# Shaping a nanobody against a PD-(D/E)XK nuclease domain

The target, a PD-(D/E)XK nuclease domain-containing protein: MDRPQGNIANSSGTVLEQNVVSTFKAKGFEVVKYSFWEKNKNKYGGELILKNVPFESIYGHKAYTEFLLKSKKYNLEIRIECKWQQSPGSVDEKLPYLYLNCVESMLENHIIIIIDGGGYKEGALKWIKESARTRKYQNSNMKNIQIMNIVEFMTWANNNF

The starting nanobody: QVQLQESGGGLVQAGGSLRLSCAVSGSDYTINPAGWYRQAPGKQREFVASINSEGITNYRDSVKGRFTISRDNAKNTVYLQMNSLKPEDTAVYYCNAQLSRVDRPQLISDYWGQGTQVTVSS

Predicted structure:
């Protein structure tokens, strides 16, 4: 899986993505690249996990999230971002940027951010969770932003699908 | 299917008050965040106020102190009390709510009402 932000692409990020894919395939969802789906929407059914999903960032540049969950059965569209960090690094500073993109730029009102690996600082995790809970900076919209680790995500998926 | 129904709009003199209501059809749904938006002719729809399931509210700066959003969970209804109305508050007011079924409380979908006209004469 290619990542547009120049991450150190390794098996850890792939593990989160593989878990999302496996979870929803088991529930009858079809996995499709967004670019394929966009060009031929009538070829596909109503229960989809779209991969490599574009949005225009707060900078005005093209960016991507890992997934968009679409369901006609449940009348929903949920954007899914995966963040993995096992060791100390600069990814903590990216969480406020990600949050602002969720609020200002992504089209979907329901967004799940899967954060795992154990390397994120407590303050950064606390900040993004509290920001989502209090709808920080959401003066002009009503985003539902959920922060989960992979176990919580799988539990959520199993309880709802 | 589930619908949002706005009521309470109308014509009022500047300085007056109106109370908008947004009721969710059906008892098997729970309101998560809900809010009000408005759109004046020739303008983009703009945020007015919101309230989440914990009661945390947000307001557009130009309405703070004049408008109050509240919710009655027993009636599945969200209210907007609009006081000290000004001609520039004239718009169609839309209810927006994120709803979940009571048996799937973490599966949330977005719904809009049809709008109710508010006209404030000078």
């Amino acid at each position: 899986m290619d990542r547009p932000q120049g991450n150190i692409a390794n098996s850890s990020g792939t593990v989160l993505e593989q878990n999302v894919v496996s979870t929803f395939k088991a529930k009858g969802f079809e996995v499709v690249k967004y670019s394929f789906w966009e060009k031929n929407k009538n070829k596909y059914g109503g229960e989809l996990i779209l991969k490599n999903v574009p949005f225009e960032s707060i900078y005005g540049h093209k960016a991507y999230t890992e997934f968009l969950l679409k369901s006609k059965k449940y009348n929903l569209e949920i954007r899914i971002e995966c963040k993995w960090q096992q060791s100390p690094g600069s990814v903590d500073e990216k969480l406020p940027y990600l949050y602002l993109n969720c609020v200002e730029s992504m089209l979907e009102n329901h967004i799940i951010i899967i954060i795992d690996g154990g390397g994120y600082k407590e303050g950064a995790l606390k900040w993004i969770k509290e920001s989502a809970r209090t709808r920080k900076y959401q003066n002009s919209n009503m985003k539902n932003i959920q922060i989960m680790n992979i176990v919580e995500f799988m539990t959520w998926a199993n309880n709802n699908f | 299917q589930v619908q949002l129904q706005e009521s309470g709009g109308g014509l009022v003199q500047a300085g007056g008050s109106l109370r908008l209501s947004c009721a969710v059809s059906g008892s098997d749904y729970t309101i998560n965040p809900a809010g009000w938006y408005r759109q004046a002719p020739g303008k983009q729809r703009e945020f007015v106020a919101s309230i989440n399931s914990e009661g945390i509210t947000n307001y557009r700066d130009s309405v703070k102190g004049r408008f109050t959003i509240s919710r009655d969970n027993a009636k599945n209804t969200v209210y907007l009390q609009m006081n000290s109305l000004k001609p520039e508050d004239t718009a169609v007011y839309y209810c927006n709510a994120q709803l979940s079924r009571v048996d799937r409380p973490q599966l949330i979908s977005d719904y809009w009402g049809q709008g109710t006209q508010v006209t404030v004469s000078s």

The site has two main parts. The binder's CDR3 loop lies against target Tyr74, Asn75, Leu76, Asn109 and residues from Trp156 to Phe161, while CDR1, CDR2, the framework and the base of CDR3 meet the target stretch from Arg133 to Met142. Numbering is sequential along each chain and follows no antibody scheme.

Nothing here is measured: the structures are predictions, and every binding outcome is inferred from them. Each step edits the best design so far, called the parent.

## CDR1 and CDR3

What does A34V, in CDR1, do? Predicted binding is greatly improved, and the variant becomes the parent. Alanine and valine both only graze target Met142, so direct contact does not explain the gain. Nearby, binder Phe47 reaches Met142 and binder Ser50 gains a hydrogen bond to the backbone of target Ser140, although binder Glu54 loses its salt bridge to target Arg133. The larger side chain may act by adjusting the nanobody's own packing.

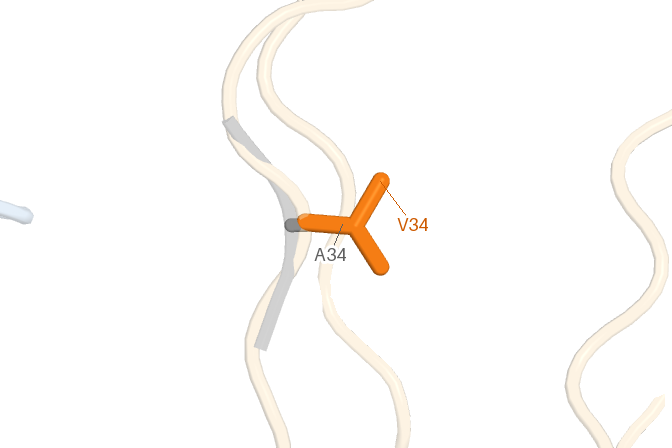
A34V, with the old binder laid onto the new pose, the old side chain gray and the new one orange; target residues, blue in close-ups, are too distant to draw here. In every panel, a dashed line is a polar contact in that particular model; a bond that most other predictions lack is treated as absent in the text.

How do D110L and Y111R fare together in CDR3? They come out far behind in the prediction, and the binder can no longer be placed reliably. In the parent, Asp110 hydrogen-bonds to target Asn109 and His110, and Tyr111 rests against target Asn75. Leucine cannot make those side-chain bonds, though either edit could be responsible.

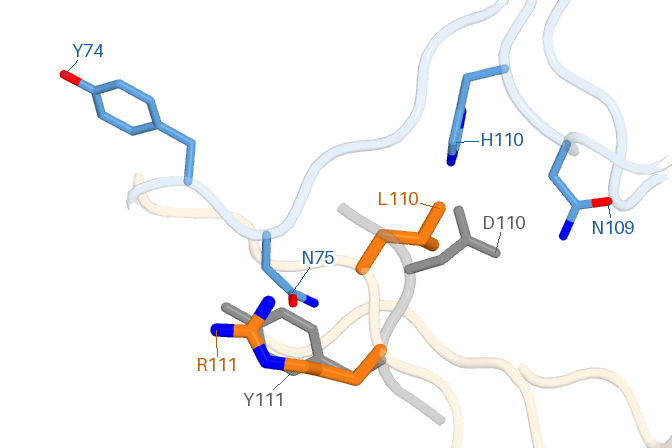
D110L and Y111R, laid onto the parent's pose beside target Tyr74, Asn75, Asn109 and His110.

What if L107S puts a small polar residue into CDR3? Computed binding goes down sharply. Binder Leu107 nestles among target Tyr74, Leu76, Trp156, Asn160 and Phe161, a largely hydrophobic pocket. Serine is probably too short and too polar to fill it, and no dependable complex emerges.

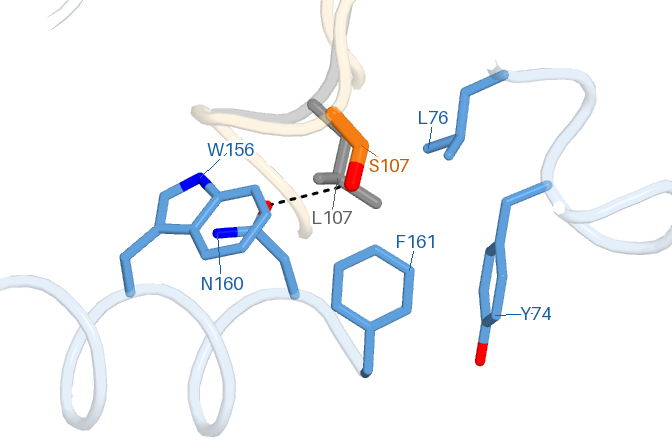
L107S, with target Tyr74, Leu76, Trp156, Asn160 and Phe161.

What follows when G35S adds a side chain in CDR1? The edit is predicted to weaken binding greatly. Like glycine, serine only brushes target Met142, but other contacts disappear: binder Phe47 with Met142, binder Asn58 with target Ser140, and the hydrogen bond from binder Gln98 to target Asn144. Even a small side chain here seems to disturb its neighbours.

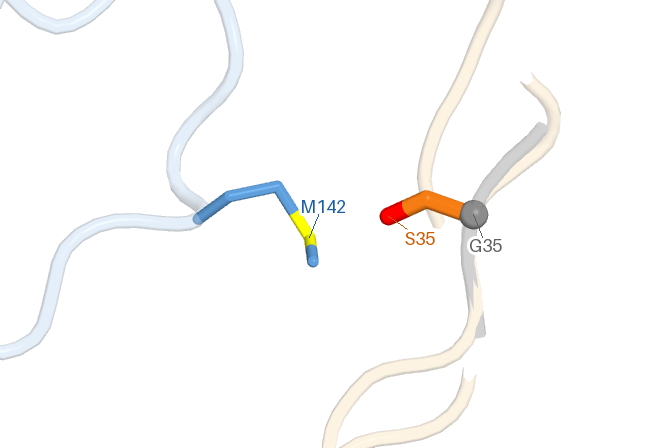
G35S, beside target Met142.

Where do the CDR3 edits Q98W and L107D leave the design? It is much less likely to bind, by the model, which finds no trustworthy arrangement. Tryptophan replaces a glutamine that hydrogen-bonds to target Asn144 and the Met142 backbone, while aspartate offers a charge to the hydrophobic pocket. Both are plausible costs, and this step cannot separate them.

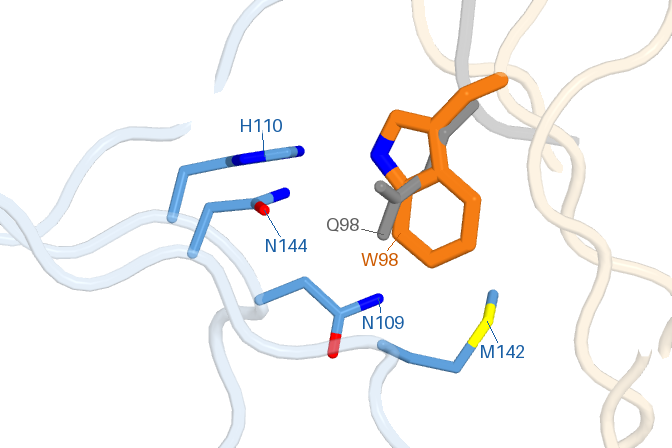
Q98W, laid onto the parent's pose near target Asn109, His110, Met142 and Asn144.

## The pocket and the polar contacts

What comes of two tyrosines, N58Y in CDR2 and S109Y in CDR3? Predicted binding is reduced. Binder Tyr58 lies along target Asn139 to Asn141 but lacks asparagine's hydrogen bond to the Asn139 backbone. Binder Tyr109 gives up serine's bond to the backbone of target Tyr74 and makes only faint contact. Binder Arg104 also loses its bonds to target Tyr74 and Asn160. The added bulk apparently does not repay the lost hydrogen bonds.

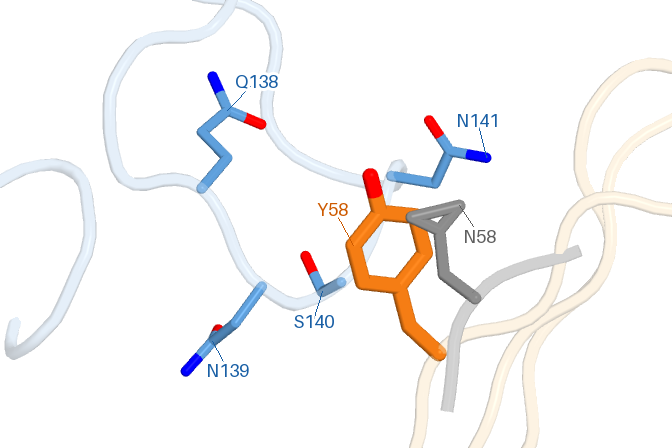
N58Y, with target Gln138, Asn139, Ser140 and Asn141.

How does P33Q in CDR1 combine with D110H in CDR3? The pair comes out behind in the prediction. Binder Gln33 gains a hydrogen bond to target Arg135. The new histidine keeps the backbone bond to target Asn75 but loses aspartate's bonds to target Asn109 and His110. Those losses, with others at binder Ser50 and Gln98, may outweigh the gain.

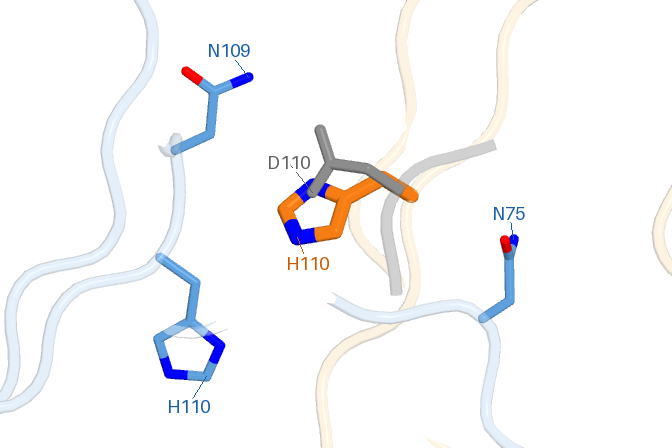
D110H, with target Asn75, Asn109 and His110.

What about G35K in CDR1 with L107Y in CDR3? Computed binding goes down steeply, with no convincing placement. Lysine puts a long, charged chain where even serine fares poorly, and tyrosine's rigid ring may not fit the space leucine occupies. Neither effect is isolated here.

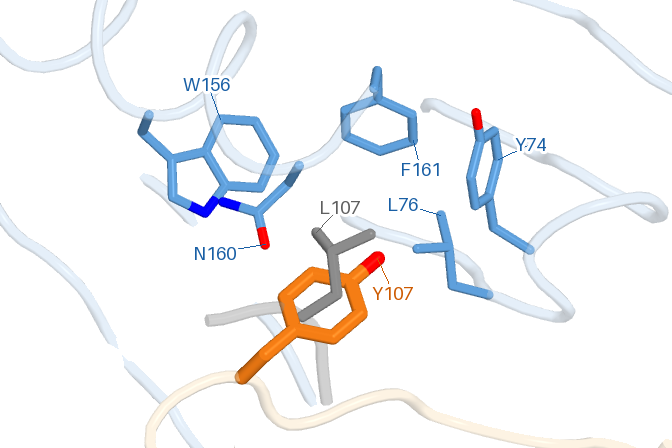
L107Y, with target Tyr74, Leu76, Trp156, Asn160 and Phe161.

Does R104K, exchanging one positive CDR3 residue for another, make a difference? Predicted binding is essentially unchanged, and the parent stays. Lysine still touches target Tyr74 and bonds to the backbone of target Asn160. Arginine's hydrogen bond to Tyr74 goes, as does one from binder Gln106 to Asn160, suggesting that both are dispensable.

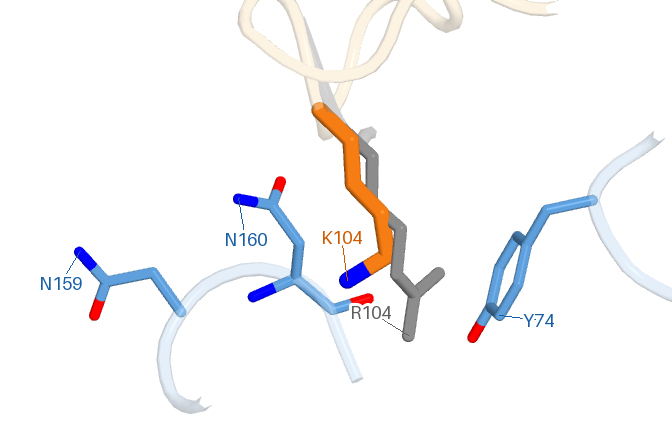
R104K, with target Tyr74, Asn159 and Asn160.

What happens with S50T in CDR2 and L107A in CDR3? Together they are predicted to weaken binding severely, and the binder's position becomes uncertain. Alanine is nonpolar but would leave much of the pocket empty. Threonine might also disturb the hydrogen bond from binder Ser50 to the backbone of target Ser140.

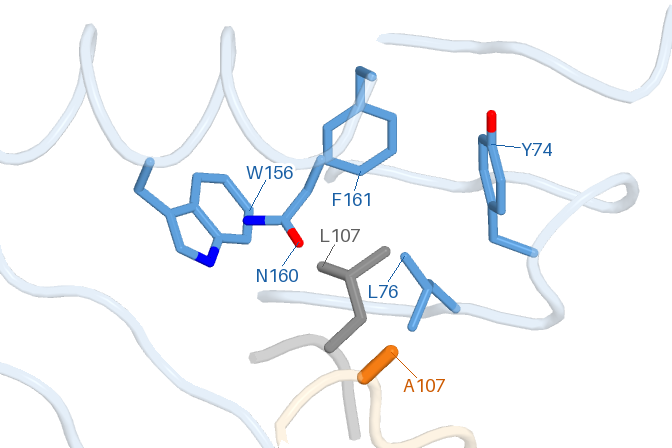
L107A, laid onto the parent's pose among target Tyr74, Leu76, Trp156, Asn160 and Phe161.

How do two smaller residues fare, P33A in CDR1 and I108V in CDR3? Predicted binding is improved, and both edits join A34V in the parent. Binder Val108 keeps isoleucine's contact with target His110, adds a backbone hydrogen bond to it and reaches target Asn144. Binder Ala33 only skims target Arg135 and Met142, where proline sat against Met142. The visible gains lie mostly at position 108, but the credit belongs to the pair.

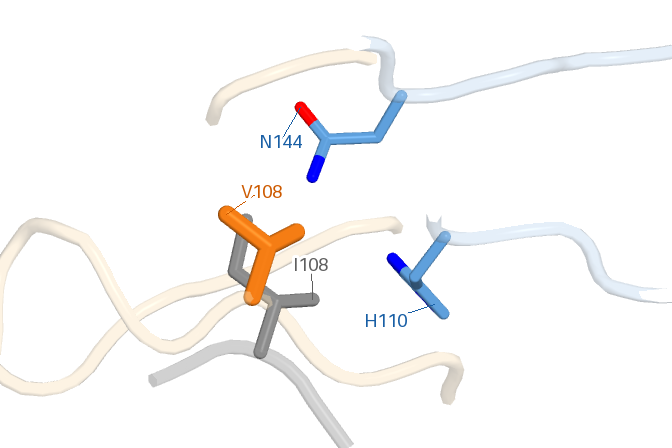
I108V, with target His110 and Asn144.

What does L107N do on its own? The variant is far less likely to bind, by the model, and has no reliable docking position. Asparagine is close to leucine in size, so polarity is the likely problem: burying an amide against target Leu76, Trp156 and Phe161 means giving up its bonds to water.

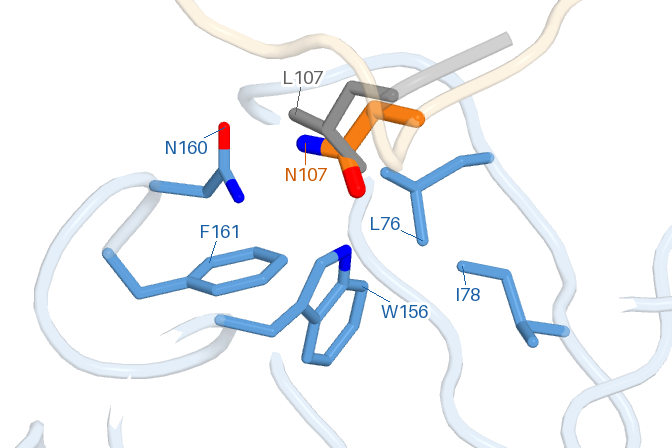
L107N, laid onto the parent's pose among target Leu76, Ile78, Trp156, Asn160 and Phe161.

And L107M? It comes out about level in the prediction, so leucine stays. Methionine retains contact with target Leu76, Asn160 and Phe161 and trades Trp156 for Tyr74. A flexible hydrophobic chain of similar size appears to satisfy this pocket.

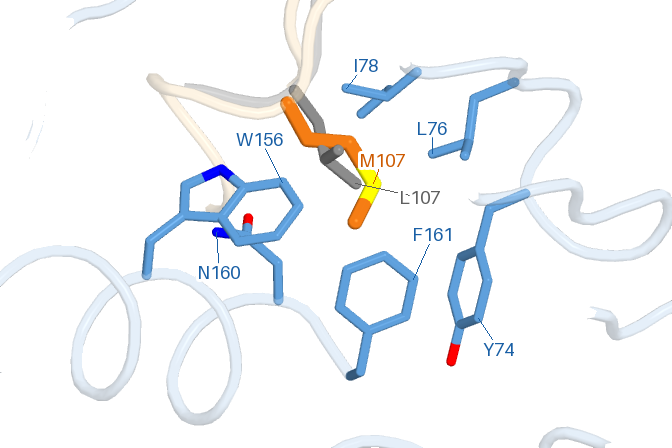
L107M, with target Tyr74, Leu76, Ile78, Trp156, Asn160 and Phe161.

## CDR2 and the neighbouring loops

What is the effect of T30S in CDR1 with N52T in CDR2? Computed binding goes up, and both edits are carried forward. Binder position 30 has no lasting target contact before or after. Binder Thr52 trades asparagine's hydrogen bond to the backbone of target Arg133 for contact with target Arg135, which also gains a bond from binder Asn32. A closer fit around Arg135 may explain the result, though neither edit is tested alone.

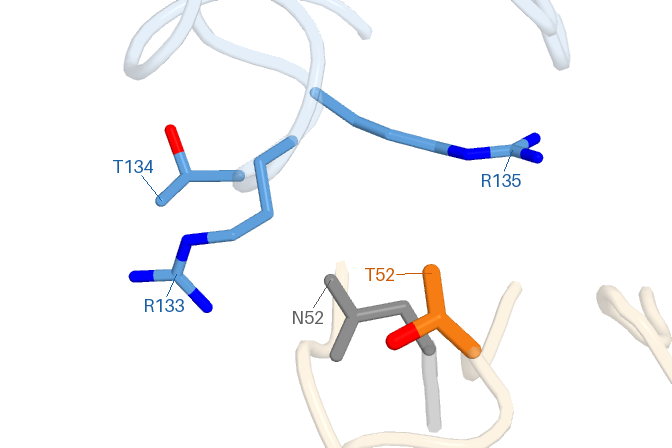
N52T, with target Arg133, Thr134 and Arg135.

How does the design respond to Y59H in CDR2? Predicted binding is about unchanged, and the edit is not kept. Either ring makes only glancing contact with target Asn139, so there seems little to gain or lose.

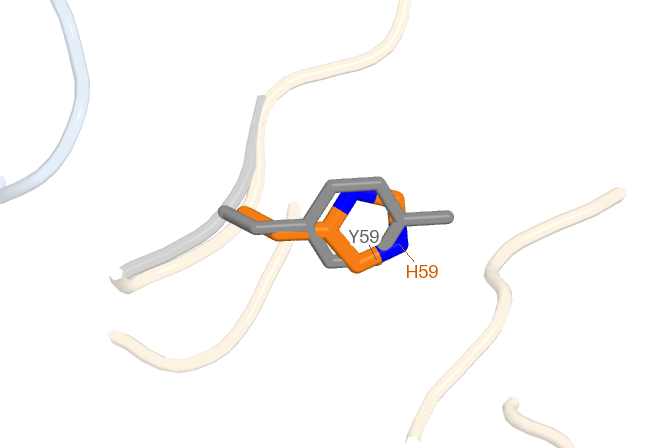
Y59H, with no target residue near enough to draw.

What do G35V in CDR1 and S109T in CDR3 bring? The variant comes out far behind in the prediction. Binder Val35 now presses against target Met142, but binder Tyr37 and Phe47 lose their packing there, as though valine crowds them out. Binder Thr109 still touches target Asn75, yet lacks serine's hydrogen bonds to the backbones of target Tyr74 and Asn75. Either change could be costly.

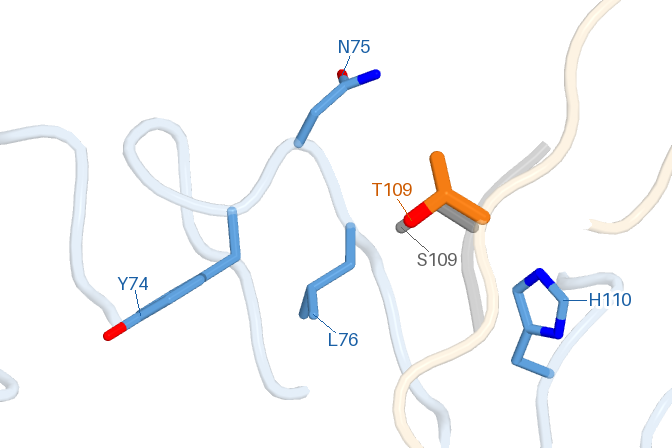
S109T, with target Tyr74, Asn75, Leu76 and His110.

What if T52Y in CDR2 accompanies L107N in CDR3? Predicted binding is greatly reduced. Binder Tyr52 adds a hydrogen bond to target Gln138, and binder Asn107 bonds to target Trp156 and the Asn160 backbone. However, position 107 loses contact with target Tyr74 and Phe161, binder Asn32 loses its bond to target Arg135, and binder Glu54 shifts its salt bridge from target Arg133 to Arg135. Given the result for L107N alone, the new polar bonds probably cannot replace hydrophobic packing.

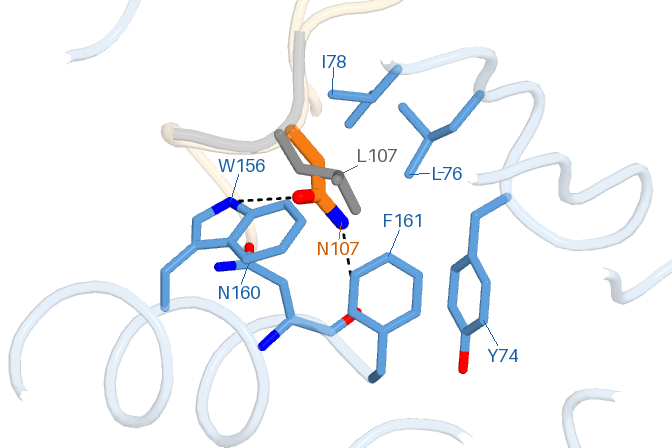
L107N, with target Tyr74, Leu76, Ile78, Trp156, Asn160 and Phe161.

## The whole interface

The best design carries T30S, P33A, A34V, N52T and I108V. Its predicted binding is greatly improved over the start, and its interface is modelled with confidence.

Its sequence: QVQLQESGGGLVQAGGSLRLSCAVSGSDYSINAVGWYRQAPGKQREFVASITSEGITNYRDSVKGRFTISRDNAKNTVYLQMNSLKPEDTAVYYCNAQLSRVDRPQLVSDYWGQGTQVTVSS

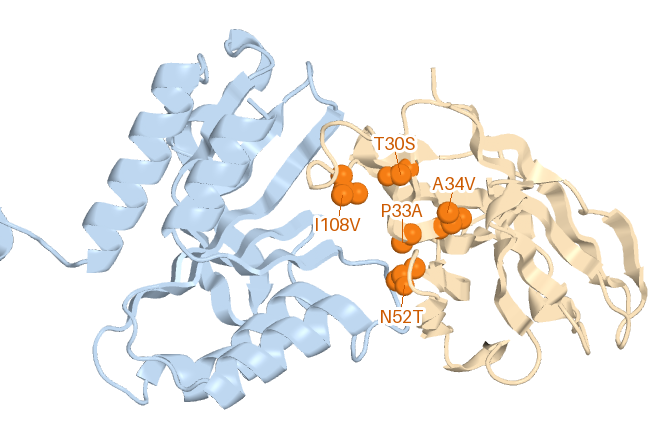
The final complex, with the target pale blue, the binder pale orange and side chains that differ from the start as orange spheres.

Most clearly, the predictions favor a medium-sized hydrophobic side chain at binder position 107, leucine or methionine, in the pocket formed by target Tyr74, Leu76, Trp156, Asn160 and Phe161. Beside it they favor compact residues, though the evidence comes from paired edits: binder Val108 against target His110, Ser109 bonding to the target backbone at Tyr74 and Asn75, and Asp110 bonding to target Asn109 and His110. Binder position 104 accepts arginine or lysine.

Across the site, the favored design surrounds target Met142 with binder Tyr37, Phe47, Ser50 and Gln98, with valine at 34 and glycine apparently leaving room at 35. Binder Asn32 and Thr52 meet target Arg135, and binder Glu54 pairs with target Arg133.

The predictions argue against small or polar residues at binder position 107, added side chains at 35, and bulkier replacements that sacrifice the hydrogen bonds at 109 and 110. A new contact seems worth having only when the pocket stays filled and the packing around target Met142 stays intact.